Interviewer: The target is a bacterial galactosyldiacylglycerol synthase: MISLKLKDTGTYLGTVEERDLQVLINQLEEEHKADTDYFICLDTIDLLAENGGSKHLISLLQQAVGESEGVEIAWTKG

The starting nanobody is: DVQLVESGGGLVQAGGSLRLSCAASGFTFDTATEYWGRQAPGKGREWVSDIIVSDGSTYYASSVKGRFTISRDNAKNTLYLQMNNLKPEDTALYYCVKVVLRGGRFDGDVWGQGTQVTVSS

Structure prediction before any mutation:
């Protein structure tokens, strides 16, 4: 079970399955494997949707970004 | 102060059903996501189910999928969890959380104290 949160406030966004985390890692973390946080913008969401991101993952990220330029999210295993 | 109050827990035999409710006391507030978690004795918290308020999408942990149904009464701002075919391993303190929106932005979260569900074999 993987919890996604806003990095700045710790606000819980939702929970995703490990396969969704693997999509995040594969698409966003290729050269920087130590990080557990990601900057997500609309282009990021489009990339994830094209590369196997589940509807659940995409919905949570769209809600987090809203009308902003992007947000930093973090994940924890729990 | 706003509090979330869970109800509907209790003792039930395996195979039985319970319906949990979670309501805010006082006044309503806008929320982004509402969810149920649970904590079994001596274990960490486990996410159970959530609902995305904006479009009504629902999601479930694999351990409860097909047995539990999350729903929300928008008029009453009340979150529900229908639990069917209960198993002893579902025994836990069940709590709700609502992620608050203010002016279209996330503004923290509110937690309930929890309601005990005990499933006997």
């Amino acid at each position: 079970m993987i919890s996604l949160k806003l990095k700045d406030t710790g606000t819980y966004l939702g929970t995703v399955e490990e396969r969704d985390l693997q999509v995040l890692i594969n698409q966003l973390e290729e050269e920087h494997k130590a990080d557990t946080d990601y900057f997500i913008c609309l282009d990021t969401i489009d990339l994830l949707a094209e590369n196997g991101g589940s509807k659940h993952l995409i919905s949570l990220l769209q809600q987090a970004v809203g009308e902003s330029e992007g947000v930093e999210i973090a994940w924890t295993k729990g | 102060d706003v509090q979330l109050v869970e109800s509907g827990g209790g003792l039930v035999q395996a195979g039985g059903s319970l319906r949990l409710s979670c309501a805010a006391s006082g006044f309503t507030f806008d929320t982004a996501t509402e969810y149920w978690g649970r904590q079994a004795p001596g274990k960490g918290r486990e996410w159970v189910s959530d609902i995305i308020v904006s479009d009504g999408s629902t999601y479930y942990a694999s351990s409860v999928k097909g047995r539990f149904t999350i729903s929300r009464d928008n008029a009453k701002n009340t979150l529900y969890l229908q639990m069917n075919n209960l198993k002893p391993e579902d025994t836990a303190l069940y709590y709700c959380v609502k992620v608050v929106l203010r002016g279209g932005r996330f503004d923290g979260d509110v937690w309930g104290q929890g309601t005990q569900v005990t499933v006997s074999s």

Designer: All structures and effects on binding here are computed estimates, untested by experiment.

Interviewer: Numbering sequentially along each chain, does changing the binder's threonine 33 to arginine and serine 54 to arginine improve binding?

Designer: No, predicted binding is worse. These edits lie in the binding loops CDR1 and CDR2. Neither design has a reliable placement on the target, so contacts cannot explain the drop. The starting design remains the incumbent.

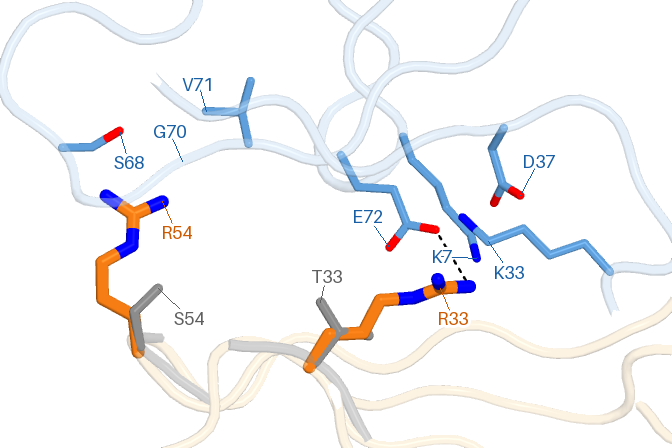
Threonine 33 to arginine and serine 54 to arginine, with old side chains gray, new ones orange, and target residues, including Asp37 and Glu72, blue. Throughout, dashed lines are the polar contacts of just the one model drawn; the discussion ignores those that don't recur across predictions.

Interviewer: Is binding better after serine 54 to isoleucine and phenylalanine 106 to leucine, or not?

Designer: Better, the prediction says, and this becomes the incumbent. A defined pose appears, with Leu106 in CDR3 against the target's Leu6 and Ala64, while Ile54 just grazes target Gln63. Leucine plausibly suits that nonpolar patch, though either edit could be responsible.

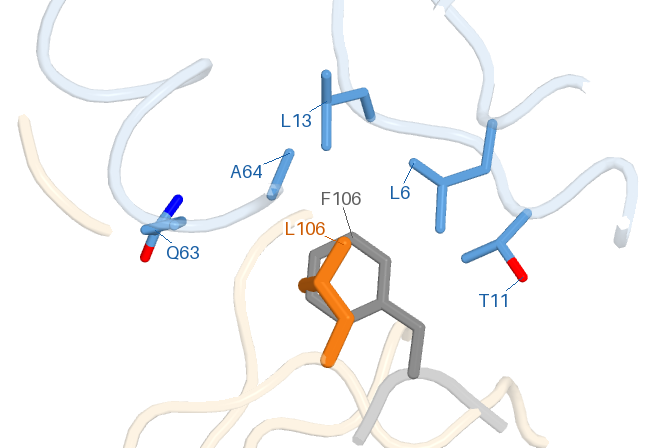
Phenylalanine 106 to leucine, with target Leu6, Leu13 and Ala64.

Interviewer: After tyrosine 59 to lysine and leucine 101 to asparagine, how well does it bind?

Designer: Much less well, by prediction. Tyr59 in CDR2 rests against target His56, while Leu101 in CDR3 has no consistent partner. The variant has no dependable pose. Losing the aromatic ring may be the cause, but this step doesn't isolate it.

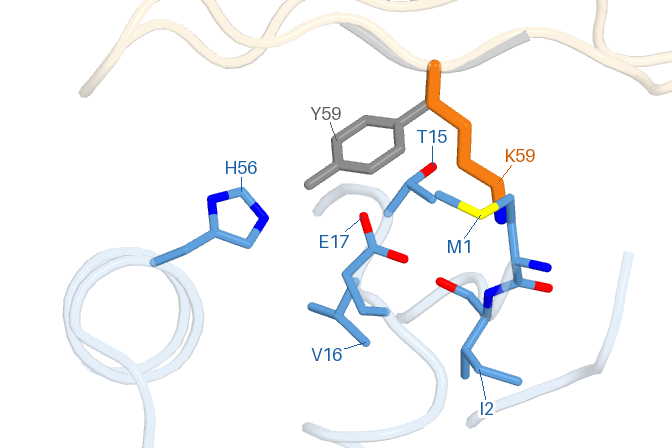
Tyrosine 59 to lysine, with target Thr15, Glu17 and His56.

Interviewer: Do aspartate 55 to histidine and valine 99 to methionine make it bind better?

Designer: No, modelled binding is far worse. Asp55 in CDR2 has no stable contact, and Val99 in CDR3 sits against target Tyr12. With both replaced, the placement becomes uncertain. The longer methionine might crowd that tyrosine, although the histidine could also contribute.

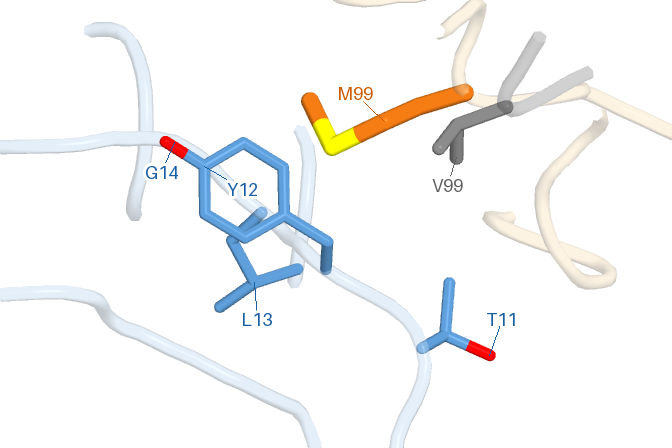
Valine 99 to methionine, with target Thr11, Tyr12 and Leu13.

Interviewer: Is binding better after aspartate 50 to lysine and aspartate 55 to serine?

Designer: No, it's predicted to be far worse. Asp50 in CDR2 lightly touches target Thr15 in the incumbent, and the variant finds no clear pose. A long, positive side chain may fit poorly where a short acid sits, but two acids disappear together here.

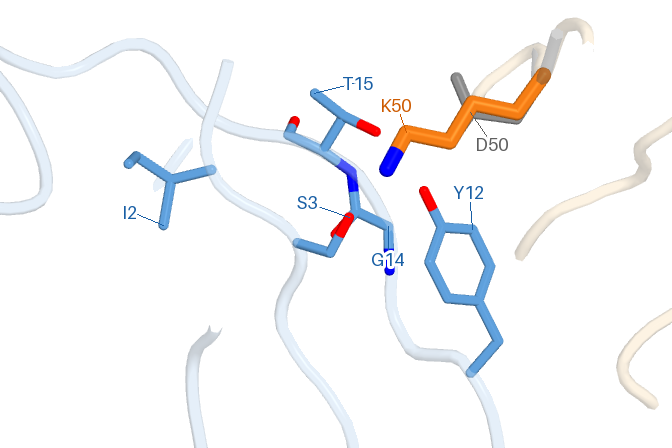
Aspartate 50 to lysine, with target Tyr12, Gly14 and Thr15.

Interviewer: How does it fare after tyrosine 59 to histidine and leucine 101 to arginine?

Designer: It's expected to bind less well. His59 keeps tyrosine's contact with target His56, and Arg101 brushes target Gln63, where leucine has no steady contact. The smaller ring may cover the surface less well, though the contacts don't settle it.

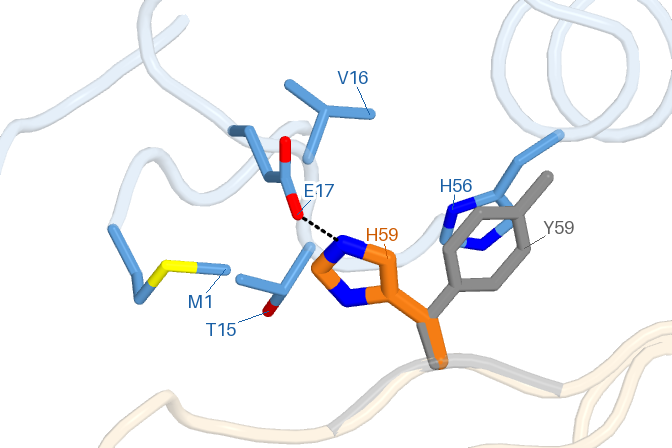
Tyrosine 59 to histidine, with target Met1, Glu17 and His56.

Interviewer: Does valine 99 to alanine, on its own, improve binding?

Designer: No, computed binding falls. Valine packs against target Tyr12, whereas alanine only skims that residue and Thr11. The binder's Leu106 gains contact with target Leu13, but apparently that cannot make up for removing two methyl groups beside the ring.

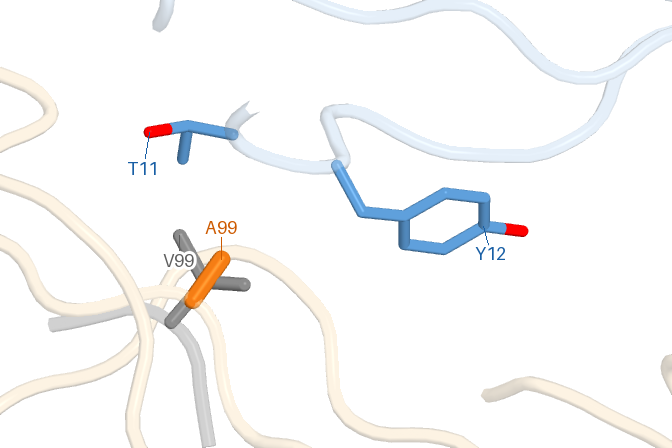
Valine 99 to alanine, with target Thr11 and Tyr12.

Interviewer: Is binding better after alanine 32 to threonine and valine 99 to isoleucine, or not?

Designer: It's worse in the prediction. In CDR1, Thr32 turns a faint contact with target Gln63 into a hydrogen bond. Ile99 still meets target Tyr12, and Leu106 adds target Leu13. Those contacts don't explain the loss, and they show that an added hydrogen bond is no guarantee of improvement.

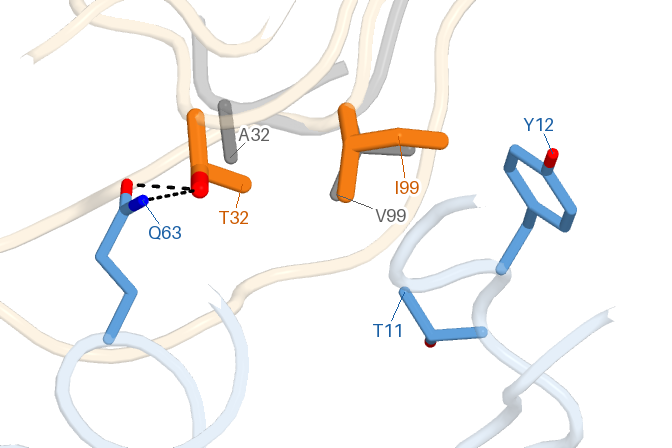
Alanine 32 to threonine and valine 99 to isoleucine, with target Thr11, Tyr12 and Gln63.

Interviewer: After alanine 32 to leucine and serine 57 to arginine, how well does it bind?

Designer: Better than before, by prediction, so both edits carry forward. Where alanine hardly reaches target Gln63, Leu32 lies against the target's Leu13, Leu60 and Gln63. Arg57 in CDR2 leans on target His56, where serine has no regular partner.

Hydrogen bonds also appear elsewhere: from binder Asp50 to the backbone of target Thr15, from Tyr59 to target Glu17, and between the backbones of binder Gly104 and target Glu67. The two longer side chains may seat the whole binder better, but their shares can't be separated.

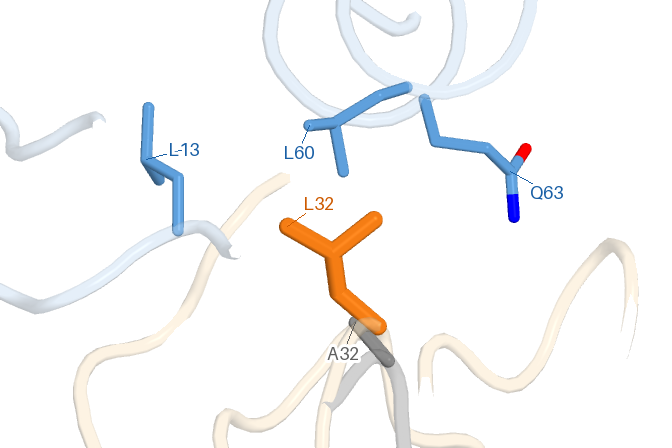
Alanine 32 to leucine, with target Leu13, Leu60 and Gln63.

Interviewer: Do aspartate 50 to leucine and tyrosine 59 to phenylalanine improve on that?

Designer: No, predicted binding drops sharply. In the incumbent, Asp50 hydrogen-bonds to target Tyr12 and Thr15. Tyr59 bonds to the target's Glu17 and His56 and rests on its Met1 and Thr15. Both edits remove side-chain oxygens, and no reliable pose remains, suggesting this region needs polar partners.

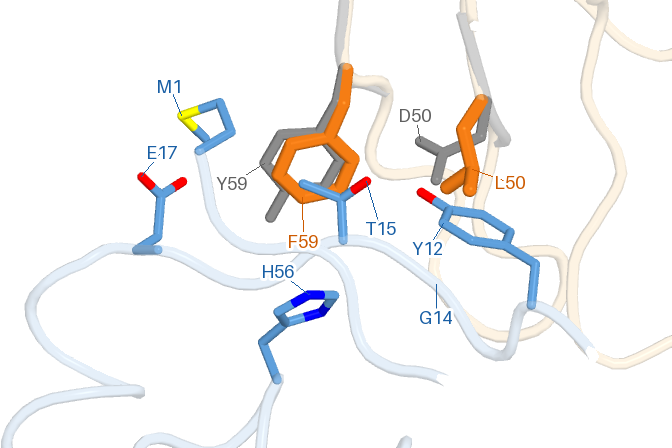
Aspartate 50 to leucine and tyrosine 59 to phenylalanine, with target Tyr12, Thr15, Glu17 and His56.

Interviewer: Is binding better after tyrosine 35 to leucine and arginine 105 to lysine?

Designer: No, it's modelled as worse. Leu35 in CDR1 retains contact with target Tyr12. In CDR3, Arg105 bonds to the backbone of target Glu67 and lies against target Ser68, while lysine merely grazes that serine. The binder also loses the bonds from Asp50 and Gly104 to the target backbone, and Tyr59's contact with target Met1. The shorter replacements may loosen the overall fit.

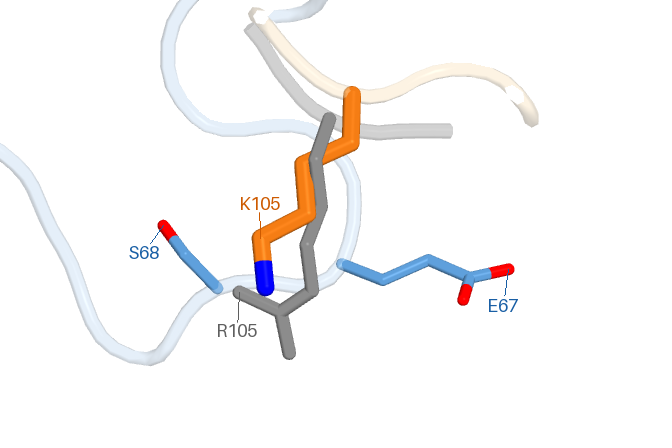
Arginine 105 to lysine, with target Glu67 and Ser68.

Interviewer: How well does it bind after tyrosine 35 to valine and aspartate 50 to methionine?

Designer: Far less well, the prediction says. These edits remove a ring that meets target Tyr12 and an acid that bonds to target Tyr12 and Thr15, and the pose becomes unreliable. All three replacements of Asp50 now accompany large losses, though each comes with a second edit.

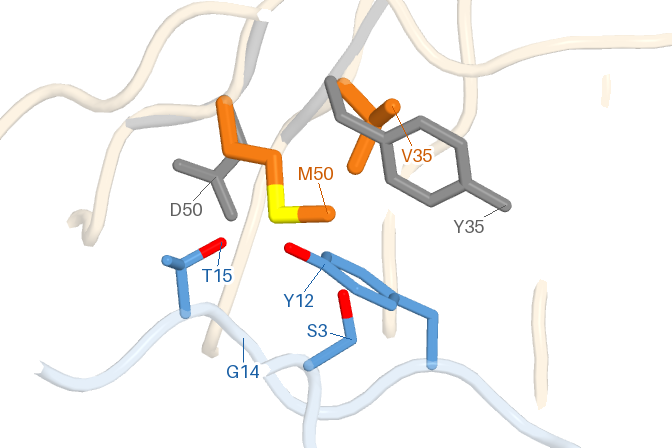
Tyrosine 35 to valine and aspartate 50 to methionine, with target Tyr12 and Thr15.

Interviewer: Does aspartate 55 to threonine make it bind better?

Designer: No, it's expected to bind worse. In this incumbent Asp55 hydrogen-bonds to target His56. Threonine keeps that bond and adds packing, so the contacts alone give no reason. Perhaps the histidine prefers a negatively charged neighbor.

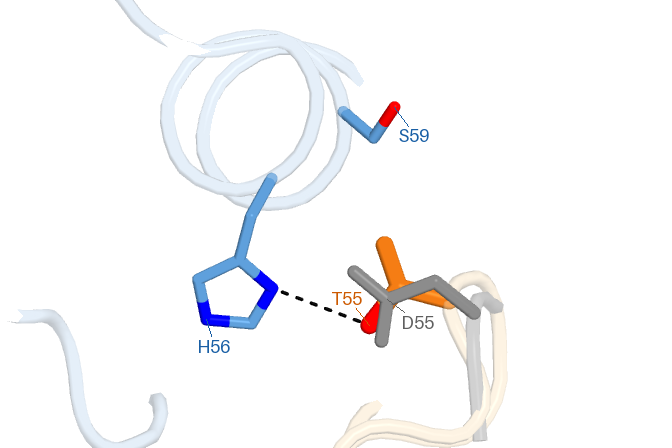
Aspartate 55 to threonine, with target His56 and Ser59.

Interviewer: Is binding better after isoleucine 52 to aspartate and arginine 57 to serine, or not?

Designer: It's predicted to be worse. Ile52 in CDR2 sits against target Gly14 and His56. Asp52 touches and hydrogen-bonds to that histidine, and Ser57 still touches it, as Asp55 now does. But Asp50 loses its bond to the backbone of target Thr15, and Ile54 loses its packing against target Ser59 and Gln63. Burying a charge at position 52 may cost more than its bond repays, although losing the arginine could matter too.

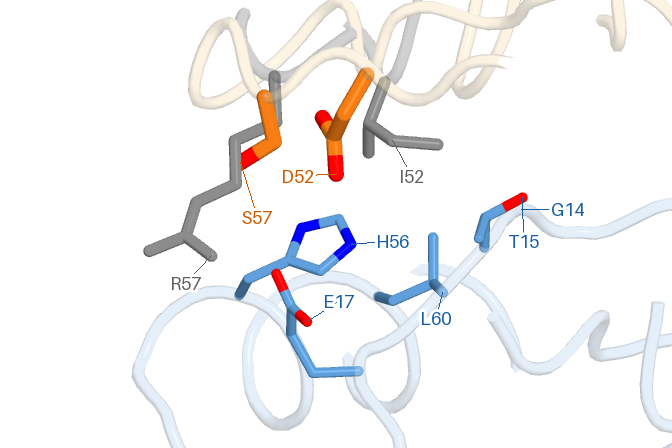
Isoleucine 52 to aspartate and arginine 57 to serine, with target Gly14, His56 and Leu60.

Interviewer: After tyrosine 35 to lysine, how well does it bind?

Designer: Much less well in the model. Tyr35 lies against target Tyr12, and this edit alone leaves no trustworthy pose. A flexible, charged chain is probably a poor substitute for a broad ring there.

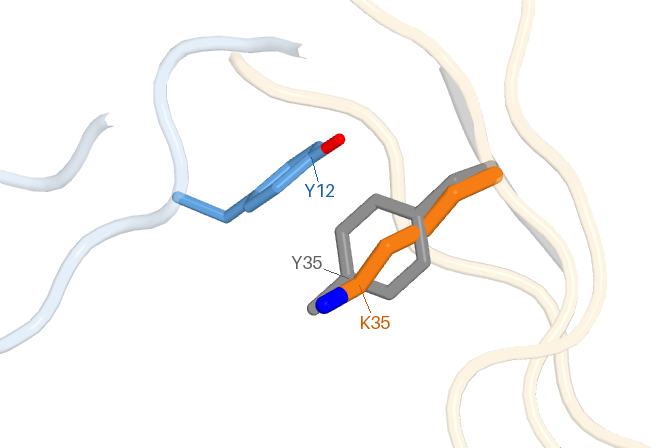
Tyrosine 35 to lysine, with target Tyr12.

Interviewer: Does glycine 104 to histidine improve binding?

Designer: No, predicted binding stays about the same, and the incumbent keeps glycine. This CDR3 position bonds to target Glu67 backbone to backbone, which either residue can do. Histidine adds packing against that glutamate without evident benefit.

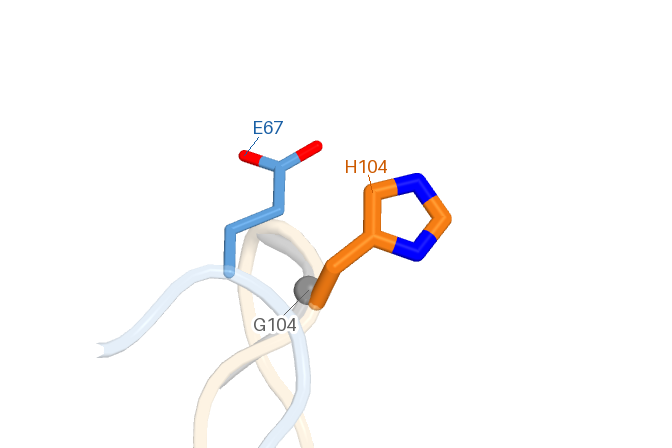
Glycine 104 to histidine, with target Glu67.

Interviewer: Is binding better after isoleucine 52 to leucine, or not?

Designer: Better, yes, by prediction, and the edit is kept. Leu52 stays against target His56 and trades target Gly14 for Leu60, while Tyr59 gains target Val16. In exchange, Leu32 loses target Leu60, Ile54 loses target Ser59, and Asp50 loses its bond to the backbone of target Thr15. Moving the side chain's branch outward may fit the target helix well enough to outweigh those losses.

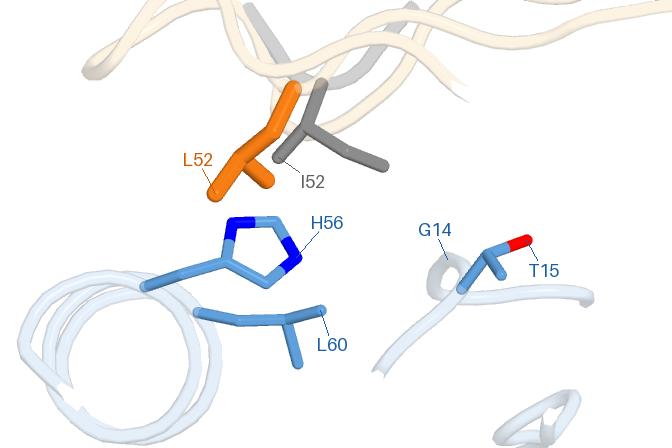
Isoleucine 52 to leucine, with target Gly14, His56 and Leu60.

Interviewer: Which design is best overall?

Designer: This one, predicted to bind far better than the start, with a confidently modelled interface. It carries alanine 32 to leucine, isoleucine 52 to leucine, serine 54 to isoleucine, serine 57 to arginine and phenylalanine 106 to leucine.

Its sequence is: DVQLVESGGGLVQAGGSLRLSCAASGFTFDTLTEYWGRQAPGKGREWVSDILVIDGRTYYASSVKGRFTISRDNAKNTLYLQMNNLKPEDTALYYCVKVVLRGGRLDGDVWGQGTQVTVSS

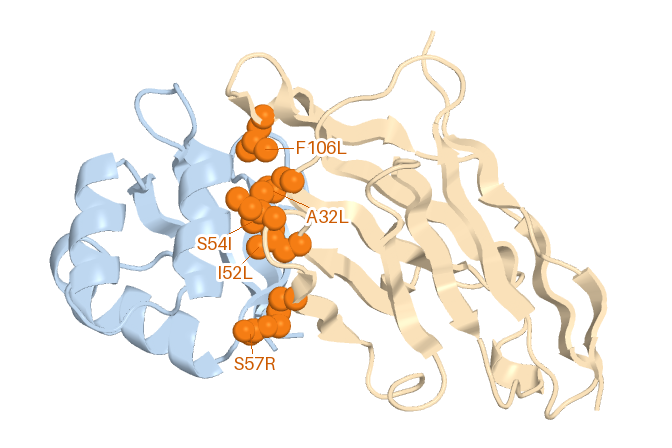
The final complex, with the target pale blue, the binder pale orange, and side chains that differ from the start as orange spheres.

Interviewer: What does this target want from a binder?

Designer: The predictions favor leucines at binder positions 32, 52 and 106, covering a nonpolar surface formed by the target's strand residues Leu6 and Leu13 and helix residues Leu60 and Ala64. Nearby, binder Ile54 and Leu101 meet target Gln63. Among the retained edits, only Leu52 has its benefit isolated.

Around target Tyr12, they favor an aromatic ring at binder position 35 and a valine-sized side chain at 99, alongside the binder's Thr33 and framework Trp47.

The favored polar partners are Asp50 for target Tyr12 and Thr15, Tyr59 for target Glu17, and Asp55 with Arg57 for target His56. Binder positions 104 and 105 hold the target's loop at Glu67 and Ser68, the first through its backbone and the second with arginine.

The predictions argue against lysine at 35, alanine at 99 and threonine at 55. On the less direct evidence of paired edits, they also discourage replacing Asp50 or Tyr59, enlarging Val99, or putting a negative charge at 52.